Designing a nanobody against an EfeO-type cupredoxin-like domain

The target is a bacterial EfeO-type cupredoxin-like domain-containing protein, of which this sequence may be one domain: MGKNGFIGMALLCLAFAFNAHGEEKAFRAVPDNDGVQQVDVVGGSYFFTPKHIVVKANLPVELKVRKEPGAVPHTIVLRAPDAGIDFAVELDKEPKTVKFTPTKVGRYQFFCDKKLPFLESHREKGMFGILEVVAQ

The binder is a 120-residue nanobody, numbered sequentially rather than by an antibody scheme, which starts as: QVQLQESGGGLVQAGGSLRLSCAASGSIFKIKASGWYRQAPGKEREFVAGIFSEDLILYADSVKGRFTISRDNDTVYLQMNSLKPEDTAVYYCAAHVTDLDGGSEPYDYWGQGTQVTVSS

Here is the predicted structure of the unmutated complex.
């Protein structure tokens, strides 16, 4: 396949290519008919998917969180009570629902707070992501 | 307090086996987790294997299927099979320990290390 059609003749084409390649893609939640922003989140060793979540302020959010199978314990934690976001949940193979309504625009880190003895914490191993709250 | 002493290291040809032992001794204690780390010359210390609970035993990807960690009372073992030259390192045992008298927070102890050399 020598003609993978990203042949740009101009510097603008290169700019599009960089924008397309340069960033992890955010998952943008879409509010349903009741205004609820549902997001499926999977944790594993040592990641969250999606790693970047975008939600609108002042509408309810429901994260359906679970972990991939395995014996390594994981959590999902976000402590921003001033922004209406305050949860700490142990992940299981079966999904759990985390509910909150963010009240403040901003970028908030969620992470796994597990640390086994004499190992780096899961957060230090890269098990974190960003919840971005944007204006309606 | 608690002291950890590794033994069983040595020189072995590639494809061979060694069994490391780590004996814990000292005052009244309970081992909550046990593990092995290794450090090759010029490299950072890396995790090899650990027993963190009855149901949680972990291995580094580089040793899965070749190494087996086990524990009998206050001695933890590392059975190393199908050894490769890249397994050459000083091997350290580690233990996460509490006092039985209930007065202390858990603490991590490390052994002094035992050399493993795998010749090609």

The target's site consists mostly of loops (Y46, A71 to P73 and K114 to L119), with E90 on a strand and H122 in a helix. Every structure and binding outcome here comes from prediction, not experiment. Each candidate is built on, and compared with, the template, meaning the best design so far.

1. Problem: Binder A33 in CDR1 rests against target P117 and F118, and its neighbor S34 grazes F118. In CDR2, F52 covers target L116 through L119. What does A33D/S34A/F52N do? Solution: Predicted affinity decreases sharply, and the binder cannot be placed reliably. Adding a charge and removing a ring probably both suit this hydrophobic stretch poorly.

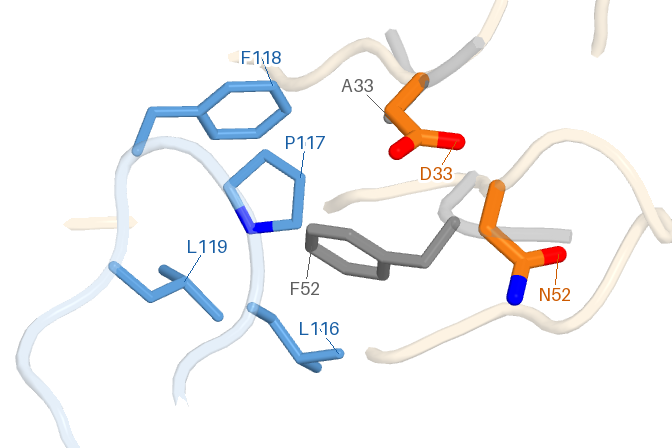
F52N and A33D are overlaid on the earlier pose beside target L116 to L119, with old side chains gray, new ones orange and target residues blue. The close-ups each come from a single predicted structure, whose polar contacts are dashed; the text goes by what most predictions agree on, which may be fewer bonds.

2. Problem: A33S/F52Y adds a hydroxyl to each of those side chains facing target P117 and F118. How does it fare? Solution: Predicted binding is greatly reduced, with no dependable pose. Hydroxyls can be costly to bury, but there are no contacts to test that idea against.

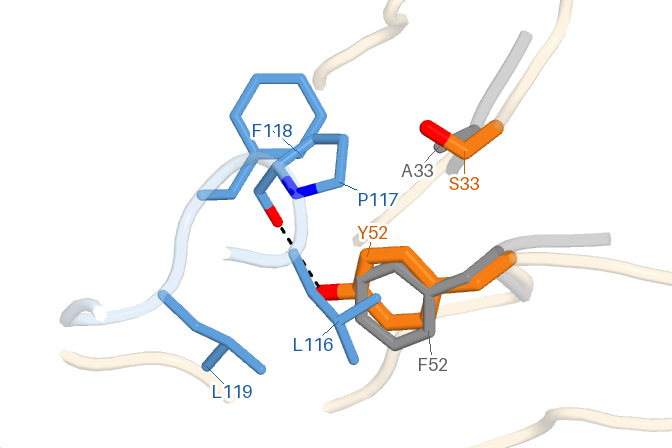
F52Y and A33S are shown with target L116, P117, F118 and L119.

3. Problem: Binder K32, in CDR1, has no lasting contact with the target. What happens with K32L/A33S/F52Y? Solution: Predicted affinity increases, and this becomes the template. The pose shifts: S33 hydrogen-bonds to the target's K115 backbone and touches L116, while Y52 lies against P73 and K114 to L116 and hydrogen-bonds to H122. Binder Y37 moves its hydrogen bond from the backbone of target F118 to that of P117. Both new hydroxyls thus seem to find partners. Only K32L separates this candidate from the previous one, yet L32 makes no steady contact, so its effect is unexplained.

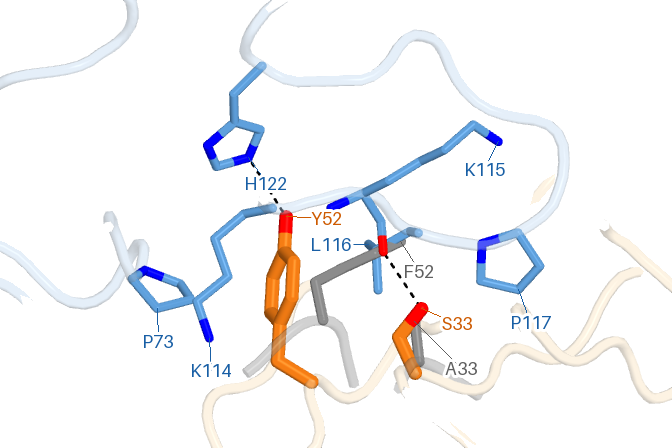
F52Y and A33S appear with the old binder overlaid on the new pose, near target P73, K114 to P117 and H122.

4. Problem: In CDR3, binder D108 forms a salt bridge with target K115, touches P117 and F118, and hydrogen-bonds to the F118 backbone. Binder I51 brushes target L116, and Y52 reaches H122. What follows from I51E/Y52R/D108E? Solution: Predicted affinity falls steeply, leaving no trustworthy placement. Arginine may be repelled by target K114 and K115, and the longer glutamate may not fit where aspartate does.

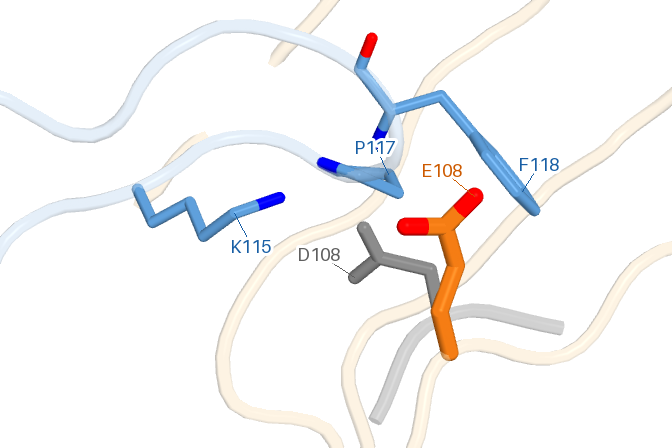
D108E is overlaid on the earlier pose with target K115, P117 and F118.

5. Problem: Binder S33 bonds to the target's K115 backbone, G35 skims P117, and both Y52 and L56 meet P73. How does S33A/G35K/Y52D/L56G compare? Solution: Predicted binding is far weaker, and the pose is uncertain. Likely causes include losing the serine hydroxyl and two packing side chains, and crowding a lysine into a glycine's space.

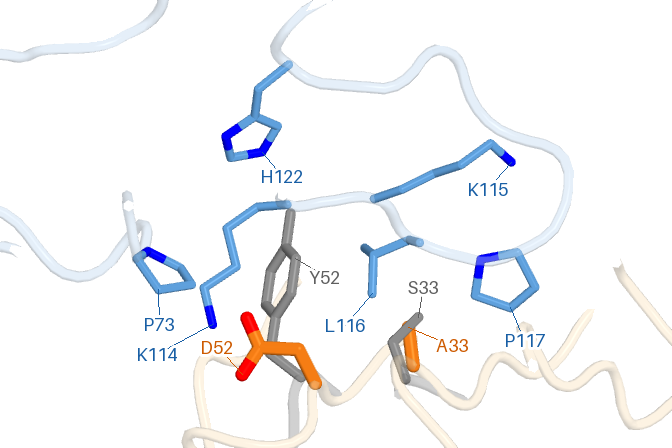
Y52D and S33A are overlaid on the earlier pose near target P73, K114 to P117 and H122.

6. Problem: Binder K30 in CDR1 makes no regular target contact, while L56 in CDR2 leans on target P73. What does K30R/L56E bring? Solution: Predicted binding is improved, and both substitutions enter the template. R30 has no steady partner, and E56 keeps the P73 contact but sits near the like charge of target E90. Binder E54 loses both its own unfavorable approach to E90 and a salt bridge with target K114. These mixed changes do not explain the gain.

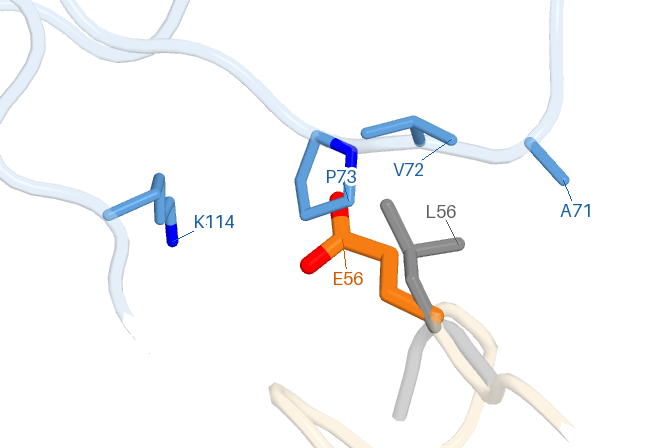
L56E is shown with target A71, V72, P73 and K114.

7. Problem: Y52F/E56L removes the hydroxyl that bonds to target H122 and the acid that lies against P73, near E90. How does that trade work out? Solution: Predicted affinity decreases. F52 and L56 preserve the packing, and the like-charge pairing disappears, but so does the H122 hydrogen bond. That loss may matter, although undoing L56E could also contribute.

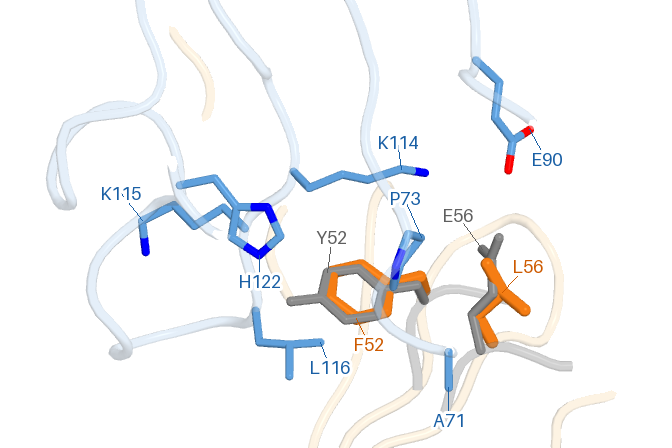
Y52F and E56L are shown among target A71, P73, E90, K114 to L116 and H122.

8. Problem: Binder A94 and D108, both in CDR3, press against target P117 and F118, and D108 also pairs with K115. What is the effect of A94D/D108G? Solution: The candidate suffers a large drop in predicted affinity and has no credible pose. It probably pushes a charge against nonpolar rings while deleting an acid that has good partners.

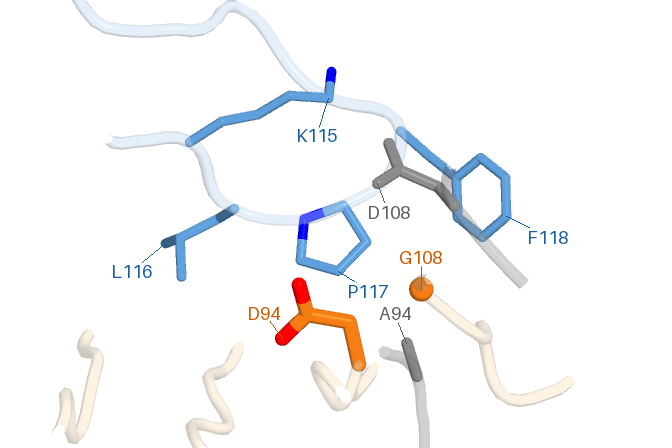
D108G and A94D are shown with target K115, L116, P117 and F118.

9. Problem: Y52T/A94F shrinks the binder residue spanning target P73 to H122 and enlarges the one against P117 and F118. What results? Solution: Predicted binding is strongly reduced, and the arrangement of the complex is unresolved. Threonine likely cannot cover the tyrosine's surface, and phenylalanine may be too bulky for the alanine's place.

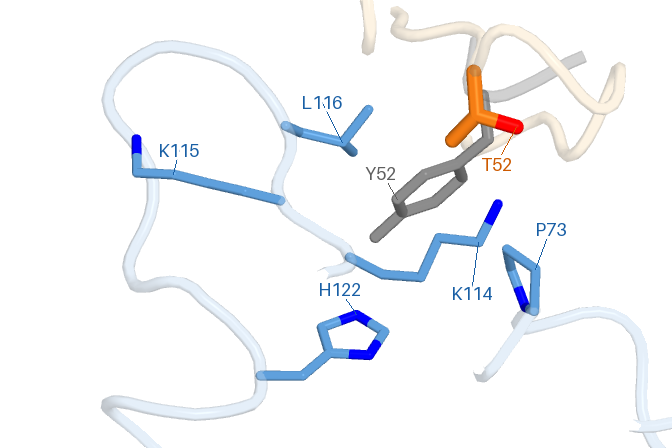
Y52T is overlaid on the earlier pose with target P73, K114 to L116 and H122.

10. Problem: Binder S34 lightly touches target L116 and P117, G35 skims P117, and D108 engages K115, P117 and F118. What about S34Y/G35A/D108N? Solution: Predicted affinity decreases. Y34 remains marginal, and A35 sits more firmly against P117. N108 keeps its packing but lacks the K115 salt bridge and the bond to the F118 backbone, which plausibly outweighs the added contact.

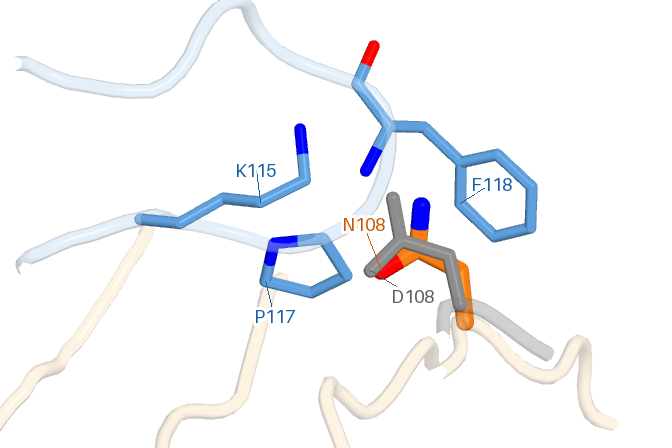
D108N is shown beside target K115, P117 and F118.

11. Problem: Binder I28, E54 and T98, one in each CDR, lack steady target contacts, whereas Y52 touches target P73, K114 to L116 and H122. How does I28T/Y52W/E54K/T98V fare? Solution: Predicted affinity increases, and all four substitutions are carried forward. W52 retains the packing, extends it to V72 and H122, and trades the H122 hydrogen bond for one to the K115 backbone. Its larger ring and indole NH are the likeliest explanation, since the other three still make no steady contact, but none is tested alone.

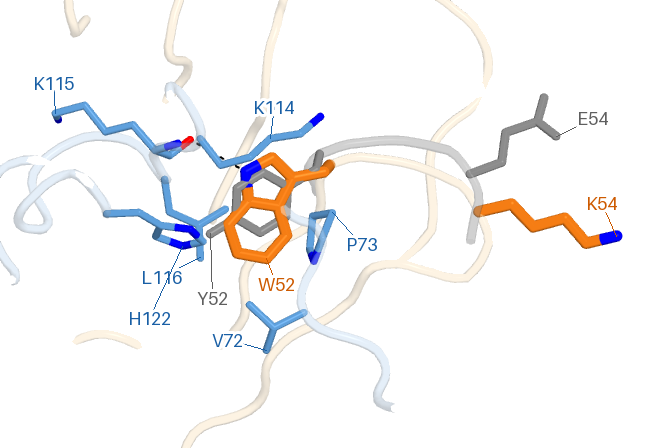
Y52W and E54K are shown with target V72, P73, K114 to L116 and H122.

12. Problem: Binder G50 and I51 in CDR2 just reach target L116, and H96 in CDR3 lies against K115 and P117. What does G50A/I51S/H96K do? Solution: Predicted binding is much poorer, and no pose is convincing. A lysine facing target K115 may be repelled, and the other substitutions could disturb the strand leading to W52.

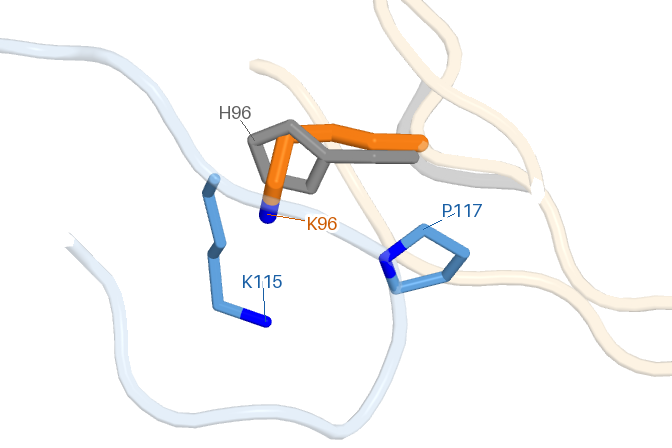
H96K is overlaid on the earlier pose with target K115 and P117.

13. Problem: Binder S34 grazes target L116 and P117, and I57 in CDR2 grazes A71. What comes of S34L/I57F? Solution: Predicted binding is improved, making this the template. L34 stays peripheral, but F57 settles against A71, and their backbones form a hydrogen bond. Because that bond does not use the side chain, the ring may help by positioning CDR2, though S34L could share the credit.

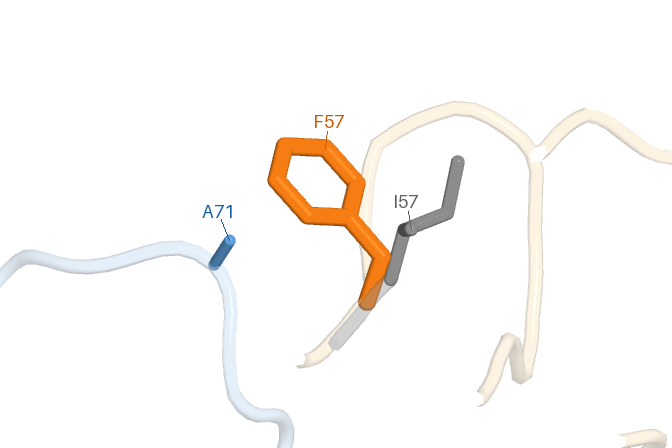
I57F is shown next to target A71.

14. Problem: Binder W52 and F57 bond to the backbones of target K115 and A71, respectively, and E56 meets P73 near E90. How does W52F/E56L/F57I compare? Solution: Predicted affinity decreases greatly. Both hydrogen bonds vanish, F52 misses H122, and I57 only brushes A71. L56 still touches P73, but relieving the like charge apparently cannot offset these losses.

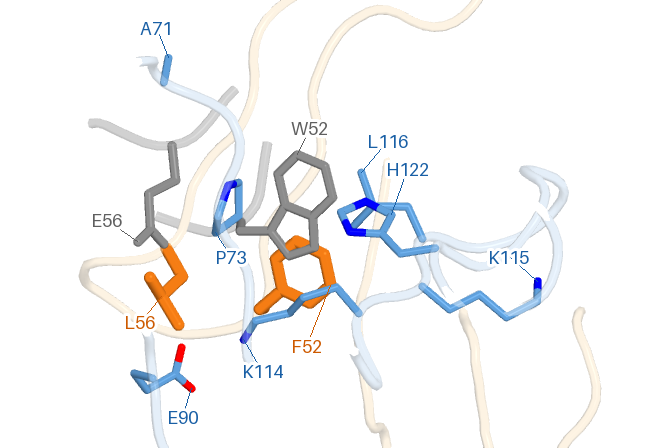
W52F and E56L are shown among target A71, P73, E90, K114 to L116 and H122.

15. Problem: Binder S33 and W52 both bond to the target's K115 backbone, G50 skims L116, and F57 holds A71. What happens with S33Q/G50Y/W52I/F57Q? Solution: Predicted binding is heavily reduced, with no reliable placement. Removing two contacting rings while enlarging two small residues probably spoils the fit.

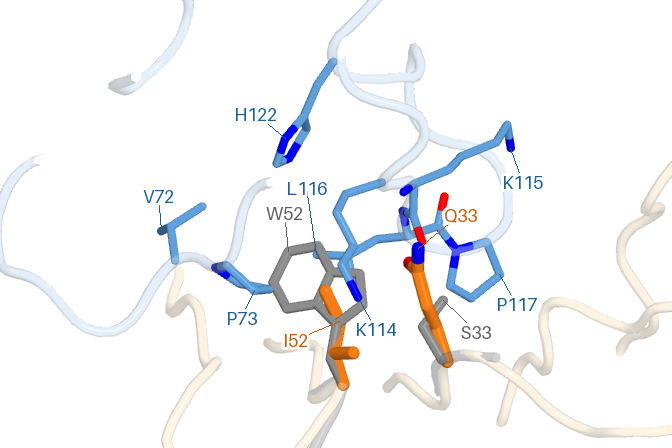
W52I and S33Q are overlaid on the earlier pose near target V72, P73, K114 to P117 and H122.

The best design is candidate 13, with a confidently modelled interface and far better predicted binding than the start: QVQLQESGGGLVQAGGSLRLSCAASGSTFRILSLGWYRQAPGKEREFVAGIWSKDEFLYADSVKGRFTISRDNDTVYLQMNSLKPEDTAVYYCAAHVVDLDGGSEPYDYWGQGTQVTVSS

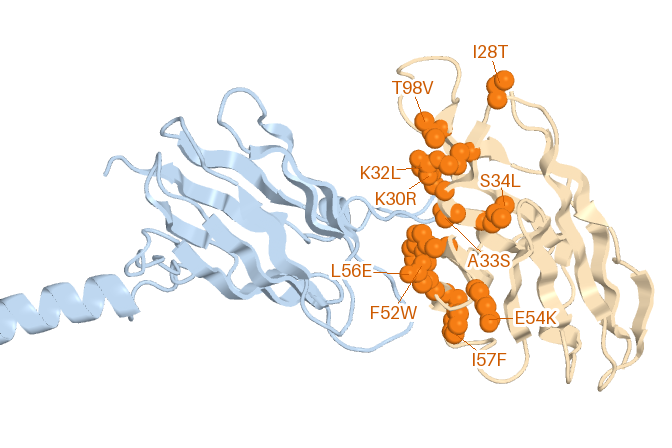
The final complex shows the target in pale blue, the binder in pale orange and side chains that differ from the start as orange spheres.

The predictions favor a binder that covers the target's hydrophobic L116 to L119 stretch and hydrogen-bonds to exposed loop backbone. Binder Y37, F47, L58 and W110 supply much of that cover, though none is varied here. Position 52 does best with a large aromatic that can donate a hydrogen bond, with tryptophan in the best design. Also favored are a small hydroxyl at 33 for the target's K115 backbone, aspartate at 108 for K115 and the F118 backbone, and phenylalanine at 57 against A71. Binder A94 and H96 are best left in place against target P117, while E56 and L32 accompany gains that their contacts do not explain.

Since the substitutions come in groups, the warnings are inferences. The predictions argue against small or charged residues at binder position 52, bulk or charge at 94, replacing D108, and adding positive charge opposite target K114 and K115.